The target was a short-chain dehydrogenase/reductase from the Terrabacteria group, possibly a single domain of it.

Target sequence: MTKTILITGTSSGLGKGTARLFAHEGWNVVATMRRPEEERDLVQLPNVLVTRLDVQDRVSIVSAIEAAIARFERIDAVFKVVRRQ

Starting nanobody binder, numbered sequentially: QVQLVESGGGLVQAGGSLRLSCAASGRTFSLEEMGWFRQAPGKEREFVAAIRLSDGSTYYADSVKGRFTISRDNAKNTVYLQMNSLKPEDTAVYYCAAGQTGSPSPFANQYAYWGQGTQVTVSS

Predicted structure:
């Protein structure tokens, strides 16, 4: 069974790199970000689902989890990436 | 949870037309795009058309441009695929797909929700 990881903050930097790494290592990846419509690279990876998640919007959190389960049937790990600015 | 149900498939002669429907139910307010993919026996699933639900922007595979039209009915959470000038090469199972990216994609992996498919057969 292929494992699934949900990663926050994947639009750039560490989060994007982590998403690529797990996808390369054979995980299913739920790559979440505030503005998924702007993402052009991760959407091309066959085992990556890009979806909206805004930590201040509980509906978006629920919707991201539901989409992850619908697409990959399971979530085995969550990796929270916090941007420092 | 979102469920997608396709309808409107069938047998049609080359040159004919069919209209497919896909009704979405459940937590549909989270959906940002819907589209159609198709899969012929022994072939990979391929993109047909997609529509962004927020503004109605449409996207088509080159193989169907000018012949197929995707449209929507916001009141019913339903999208349609009008297929005109059908060719035997259009024979496939047609799948409805829905996602929450906000940027309709030709890549099937970006759609979280899928229907069970409807058969379209175009005879020569």
């Amino acid at each position: 069974m292929t494992k699934t990881i949900l990663i926050t903050g994947t639009s750039s930097g560490l989060g994007k790199g982590t998403a690529r790494l797990f996808a390369h290592e054979g995980w299913n990846v739920v790559a979440t970000m505030r503005r998924p419509e702007e993402e052009r690279d991760l959407v091309q990876l066959p085992n990556v689902l890009v979806t909206r998640l805004d930590v201040q919007d509980r509906v978006s959190i629920v919707s991201a989890i539901e989409a992850a389960i619908a697409r990959f049937e399971r979530i085995d790990a969550v990796f929270k990436v916090v941007r420092r600015q | 949870q979102v469920q997608l149900v396709e309808s409107g498939g069938g047998l049609v002669q080359a040159g004919g037309s069919l209209r497919l429907s896909c009704a979405a139910s459940g937590r549909t307010f989270s959906l940002e795009e819907m589209g159609w993919f198709r899969q012929a026996p022994g072939k990979e699933r391929e993109f047909v058309a997609a529509i962004r639900l927020s503004d109605g922007s449409t996207y088509y595979a080159d193989s169907v441009k000018g012949r197929f039209t995707i449209s929507r009915d916001n009141a019913k959470n339903t999208v349609y695929l009008q297929m005109n000038s059908l060719k035997p090469e259009d024979t496939a199972v047609y799948y409805c797909a829905a996602g929450q990216t906000g940027s309709p994609s030709p890549f099937a992996n970006q759609y979280a929700y899928w229907g069970q498919g409807t058969q379209v057969t175009v005879s020569s």

All structures and binding changes described here were computed, not observed experimentally.

The first mutant carried T101L in the binder's CDR3, where Thr101 made a backbone-to-backbone hydrogen bond with target Glu37. Predicted binding improved, and this became the working design. Leu101 kept the bond and added contacts with target Pro36, Val43 and Val50, suggesting that its larger hydrocarbon side chain covered a nonpolar patch left unused by threonine.

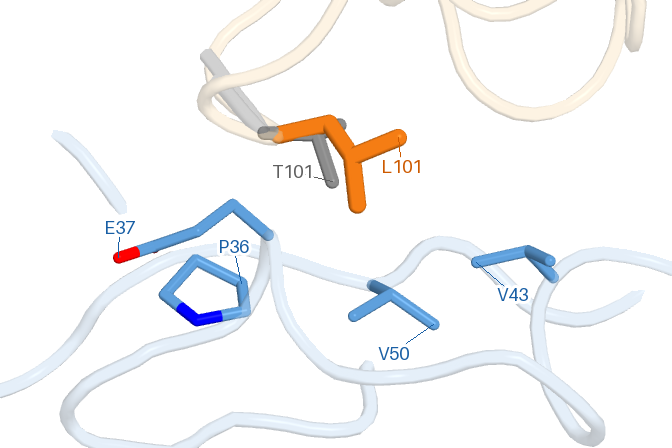
T101L with target Pro36, Glu37, Val43 and Val50, showing the old side chain in gray, the new one in orange and target residues in blue. In every panel, a dashed line is a polar contact in that particular model; the description keeps to bonds found in a majority of the models.

The next mutant combined S30I, L101G and F107S. Ser30, in CDR1, grazed target Ser63, Leu101 covered the nonpolar patch, and Phe107, in CDR3, lay against target Val43 and Gln44. This binder was predicted to stick far less well than the working design, and no reliable complex emerged. Removing nonpolar bulk from CDR3 was a plausible cause, although the edits were not separated here.

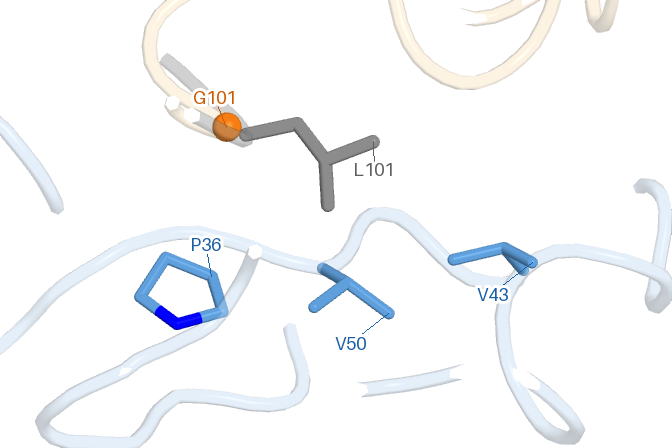
L101G with target Pro36, Val43 and Val50.

R27I, S30G and Q110F were examined together. Arg27, in CDR1, formed a salt bridge with target Glu66, and Ser30 grazed target Ser63. Gln110, in CDR3, hydrogen-bonded to the backbone of target Val43, Val48 and Val50 and rested against Val43 and Val50. Modelled binding was essentially unaffected, and the edits were not kept. The binder shifted, Ile27 and Gly30 made no lasting contact, and binder Phe29 and Gln100 lost interactions. Phe110 met target Pro36, Val43 and Val50, while binder Asn109 gained contact with Val43 and a backbone hydrogen bond to Val50. These gains may have offset the losses.

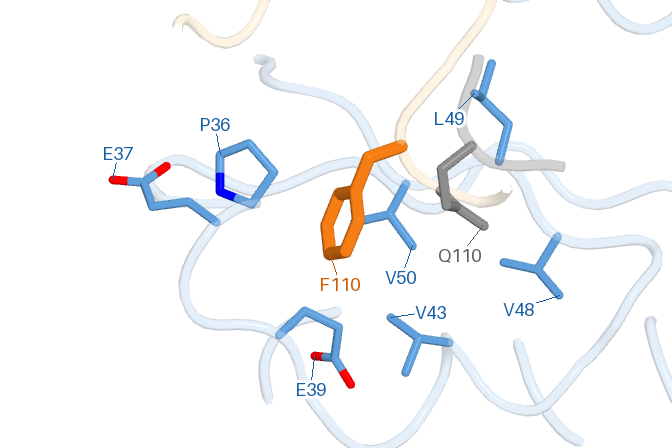
Q110F with target Pro36, Glu37, Glu39, Val43, Val48, Leu49 and Val50.

F29S replaced a CDR1 phenylalanine that leaned on target Val59. The mutant was predicted to perform on par with the working design, which kept Phe29. Ser29 had no persistent partner, so the ring's contact apparently contributed little.

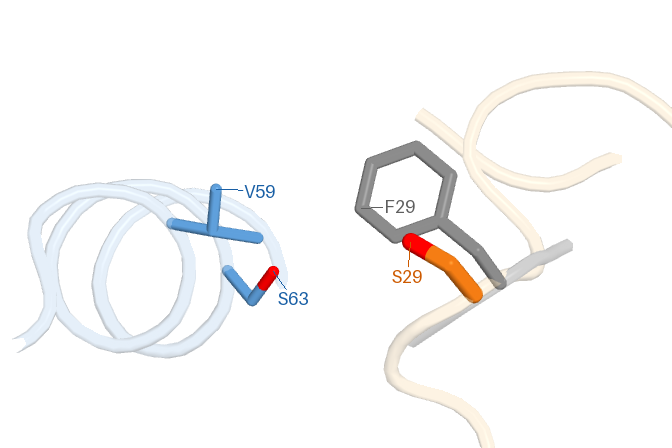
F29S with target Val59 and Ser63.

Q100T shortened a CDR3 glutamine that hydrogen-bonded to target Thr51 and to the backbone of Ser63, against which it also lay. The edit was predicted to leave binding about unchanged and was not adopted at this point. Thr100 retained only the bond to Thr51, suggesting that the reach to Ser63 was dispensable.

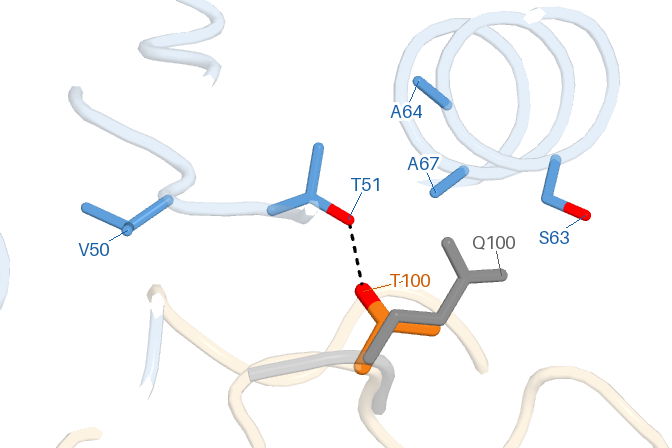
Q100T with target Val50, Thr51, Ser63, Ala64 and Ala67.

Q100V, L101P and Q110F together altered the binder's link to target Thr51 and Ser63, its cover over the nonpolar patch, and its hydrogen bonds to the backbone of target Val43, Val48 and Val50. Predicted affinity decreased. Val100 and Pro101 only brushed the target, and binder Arg27, Phe29 and Phe107 lost contacts, although Phe110 and Asn109 made the same gains as before. Valine has no polar side-chain group and proline no backbone NH, so lost hydrogen bonds probably contributed, but no single edit could be blamed.

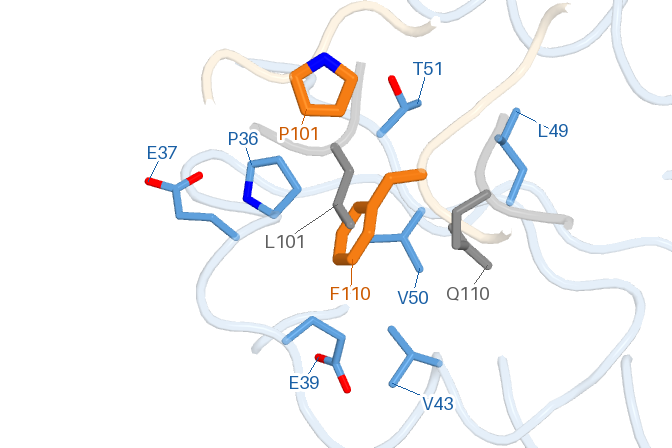
Q110F and L101P with target Pro36, Glu37, Glu39, Val43, Leu49, Val50 and Thr51.

Another mutant combined S30M, Q100T and Y113F. Ser30 grazed target Ser63, Gln100 linked target Thr51 and Ser63, and Tyr113, in CDR3, rested on target Ala70. Computed binding improved, and all three edits entered the working design. Met30 lay along the target helix at Ser63 and Glu66, Thr100 kept the bond to Thr51, and Phe113 stayed on Ala70. Because Q100T alone had been neutral, the longer reach of methionine or the loss of the tyrosine hydroxyl may have helped, but neither was tested alone.

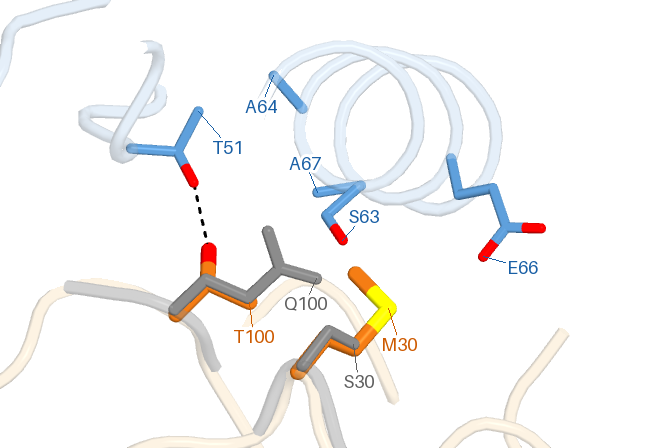
Q100T and S30M with target Thr51, Ser63, Ala64, Glu66 and Ala67.

T100N put an amide in place of the threonine bonded to target Thr51. This binder was expected to hold the target far more weakly than the working design. Asn100 still hydrogen-bonded to Thr51, so the contacts did not explain the drop.

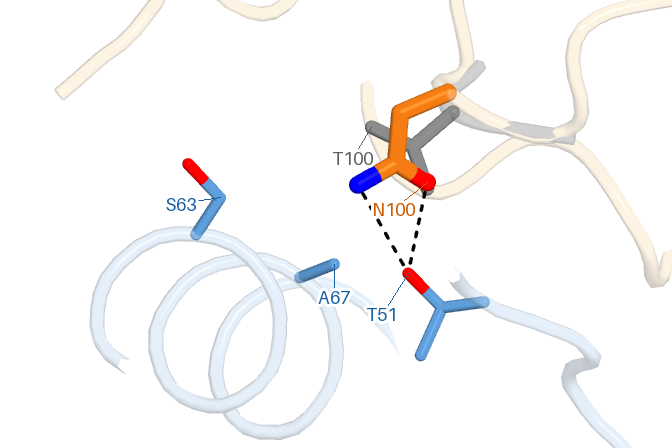
T100N with target Thr51, Ser63 and Ala67.

T100I, examined next, exchanged the same hydrogen-bonding threonine for a nonpolar branched residue. Modelled binding was greatly diminished, and the binder could not be placed with confidence. Isoleucine cannot make the side-chain bond to target Thr51, which probably mattered, although asparagine had shown that this bond alone was insufficient.

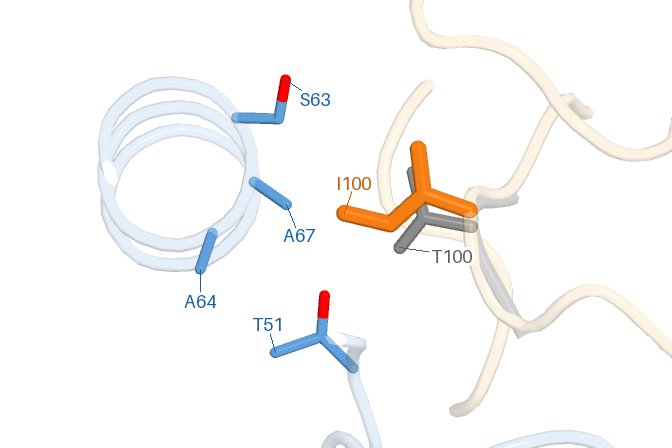
T100I with target Thr51, Ser63, Ala64 and Ala67.

L101E introduced a carboxylate where leucine touched target Pro36, Val43 and Val50 and bonded to the Glu37 backbone. The mutant was predicted to perform far worse than the working design and had no dependable binding mode. A negative charge was probably costly to bury against nonpolar residues, especially near target Glu37.

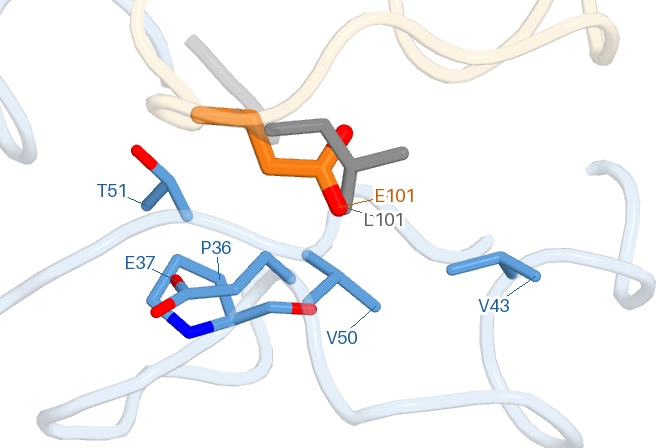
L101E with target Pro36, Glu37, Val43, Val50 and Thr51.

L101M offered the same patch an unbranched nonpolar side chain in place of leucine. It was predicted to weaken binding sharply. Met101 retained target Pro36, Val43 and the Glu37 backbone bond but lost Val50. Leucine's shape may have fitted better, although this small change in contacts did not fully account for so large a decline.

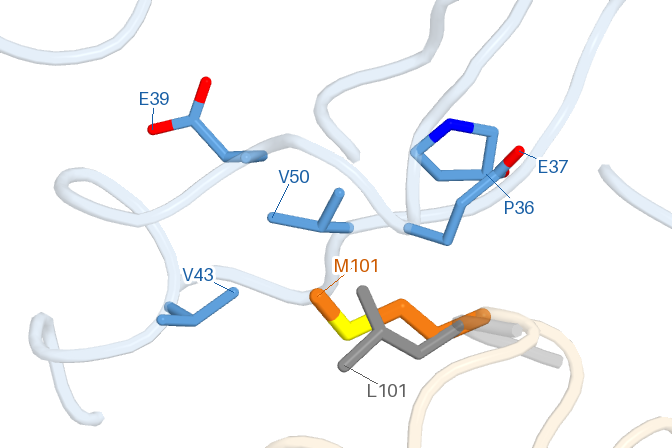
L101M with target Pro36, Glu37, Glu39, Val43 and Val50.

F29G, G102I and F107H were then combined. Phe29 touched target Val59, Gly102 in CDR3 skimmed target Glu37, and Phe107 lay against target Val43 and Gln44. Predicted affinity fell steeply, and no trustworthy complex was obtained. Since the Phe29 ring had been dispensable earlier, crowding at position 102 or polarity at 107 seemed plausible causes, but neither was isolated.

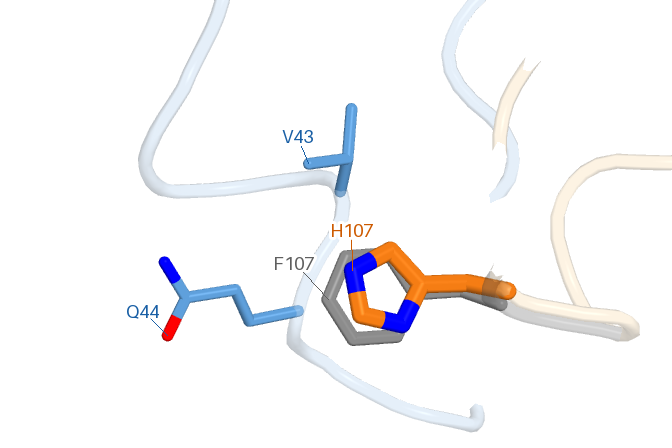
F107H with target Val43 and Gln44.

L101G was next made alone, removing the side chain that contacted target Pro36, Val43 and Val50. Computed binding worsened greatly, with no well-defined placement of the binder. Glycine presumably left the patch bare and loosened the loop. This edit could therefore have been enough to explain the earlier result with S30I and F107S.

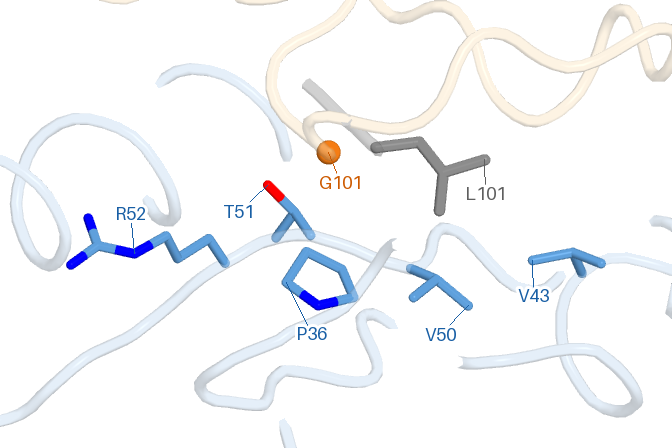
L101G with target Pro36, Val43, Val50, Thr51 and Arg52.

F107P replaced the ring lying against target Val43 and Gln44. This binder was predicted to stick better than the working design and took its place. Pro107 touched only Val43, and binder Gln110 no longer rested against target Val50. However, binder Val2 gained a backbone hydrogen bond to target Glu66, binder Ala112 reached target Leu49, and binder Phe113 reached Glu66. Proline may have stiffened CDR3 in a shape that seated these other residues better.

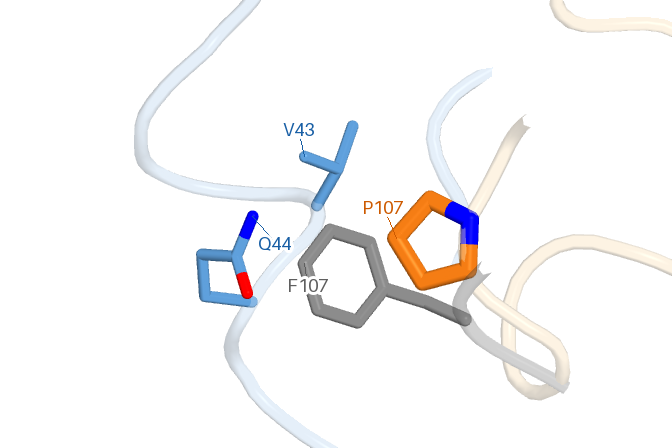
F107P with target Val43 and Gln44.

A112Y enlarged a CDR3 alanine that sat against target Leu49 and Ala67. Modelled binding was strongly diminished. Tyr112 kept both contacts and added target Arg71, but binder Val2 lost its bond to target Glu66, binder Asn109 left target Pro46, and binder Gln110 lost its bond to the target Val43 backbone. The bulky ring probably pushed the binder out of its close fit.

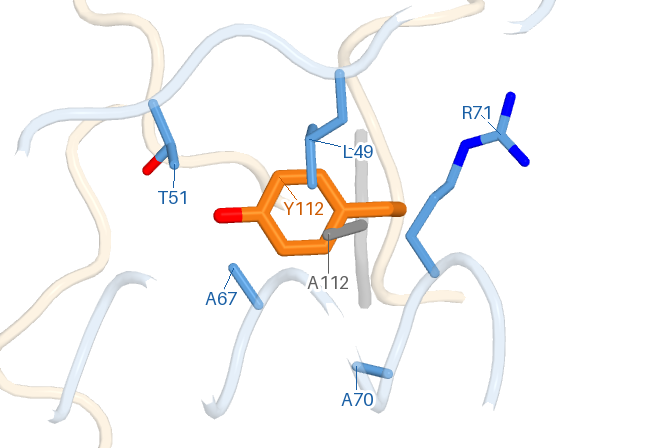
A112Y with target Leu49, Thr51, Ala67, Ala70 and Arg71.

R27Y replaced the arginine that formed a salt bridge with target Glu66. The mutant was predicted to perform worse than the working design. Tyr27 rested on target Val62 and binder Met30 regained contact with Glu66, which apparently did not make up for the lost charge pair. The bridge had been lost without net cost in the R27I mutant, but accompanying edits may have compensated there.

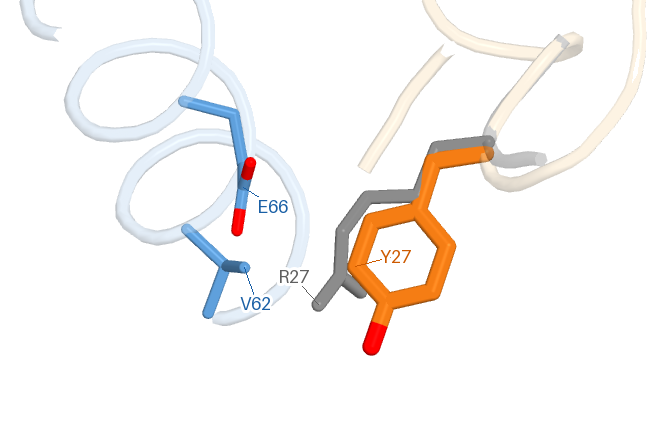
R27Y with target Val62 and Glu66.

S103H enlarged a CDR3 serine that touched target Glu37. Predicted affinity held about level, and the edit was not kept. His103 contacted target Glu37, Arg40 and Val43 and hydrogen-bonded to Arg40 and the backbone of Glu37 and Glu39. The added interactions brought no evident gain, perhaps because they largely replaced bonds to water.

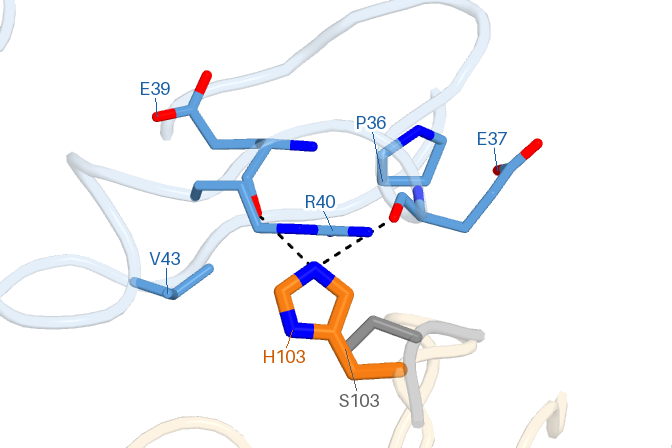
S103H with target Pro36, Glu37, Glu39, Arg40 and Val43.

The best design overall carried S30M, Q100T, T101L, F107P and Y113F. It was predicted to bind far better than the starting nanobody, with a confidently modelled interface.

Final sequence: QVQLVESGGGLVQAGGSLRLSCAASGRTFMLEEMGWFRQAPGKEREFVAAIRLSDGSTYYADSVKGRFTISRDNAKNTVYLQMNSLKPEDTAVYYCAAGTLGSPSPPANQYAFWGQGTQVTVSS

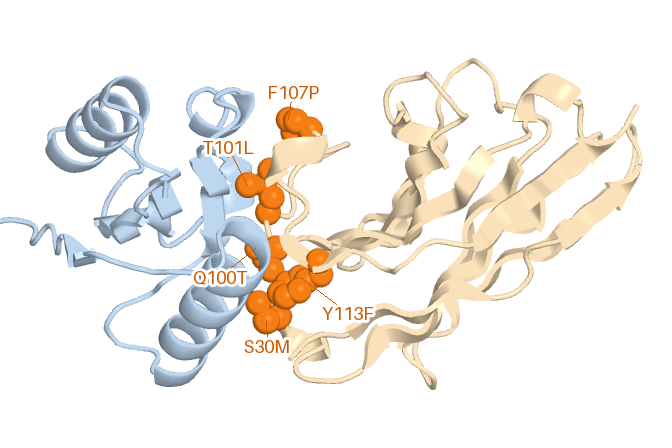
The final complex, with the target in pale blue, the binder in pale orange and side chains that differ from the start as orange spheres.

Overall, the predictions favored an interface carried mainly by CDR3. Binder position 101 was best served by leucine, covering target Pro36, Val43 and Val50 while its backbone bonded to Glu37. Position 100 suited threonine or glutamine, bonded to target Thr51, and position 107 favored proline beside target Val43. Binder Asn109 and Gln110 supplied hydrogen bonds to the target backbone between Val43 and Val50, although neither was varied alone.

Along the target helix, the predictions favored a small residue at binder position 112 against Leu49 and Ala67, and arginine at 27 opposite Glu66. Binder Met30 near target Ser63 and Phe113 over target Ala70 were supported only as part of a combined change, while positions 29 and 103 tolerated the substitutions tried singly. The choices to avoid were glycine, glutamate or methionine at 101, asparagine or isoleucine at 100, and tyrosine at 27 or 112.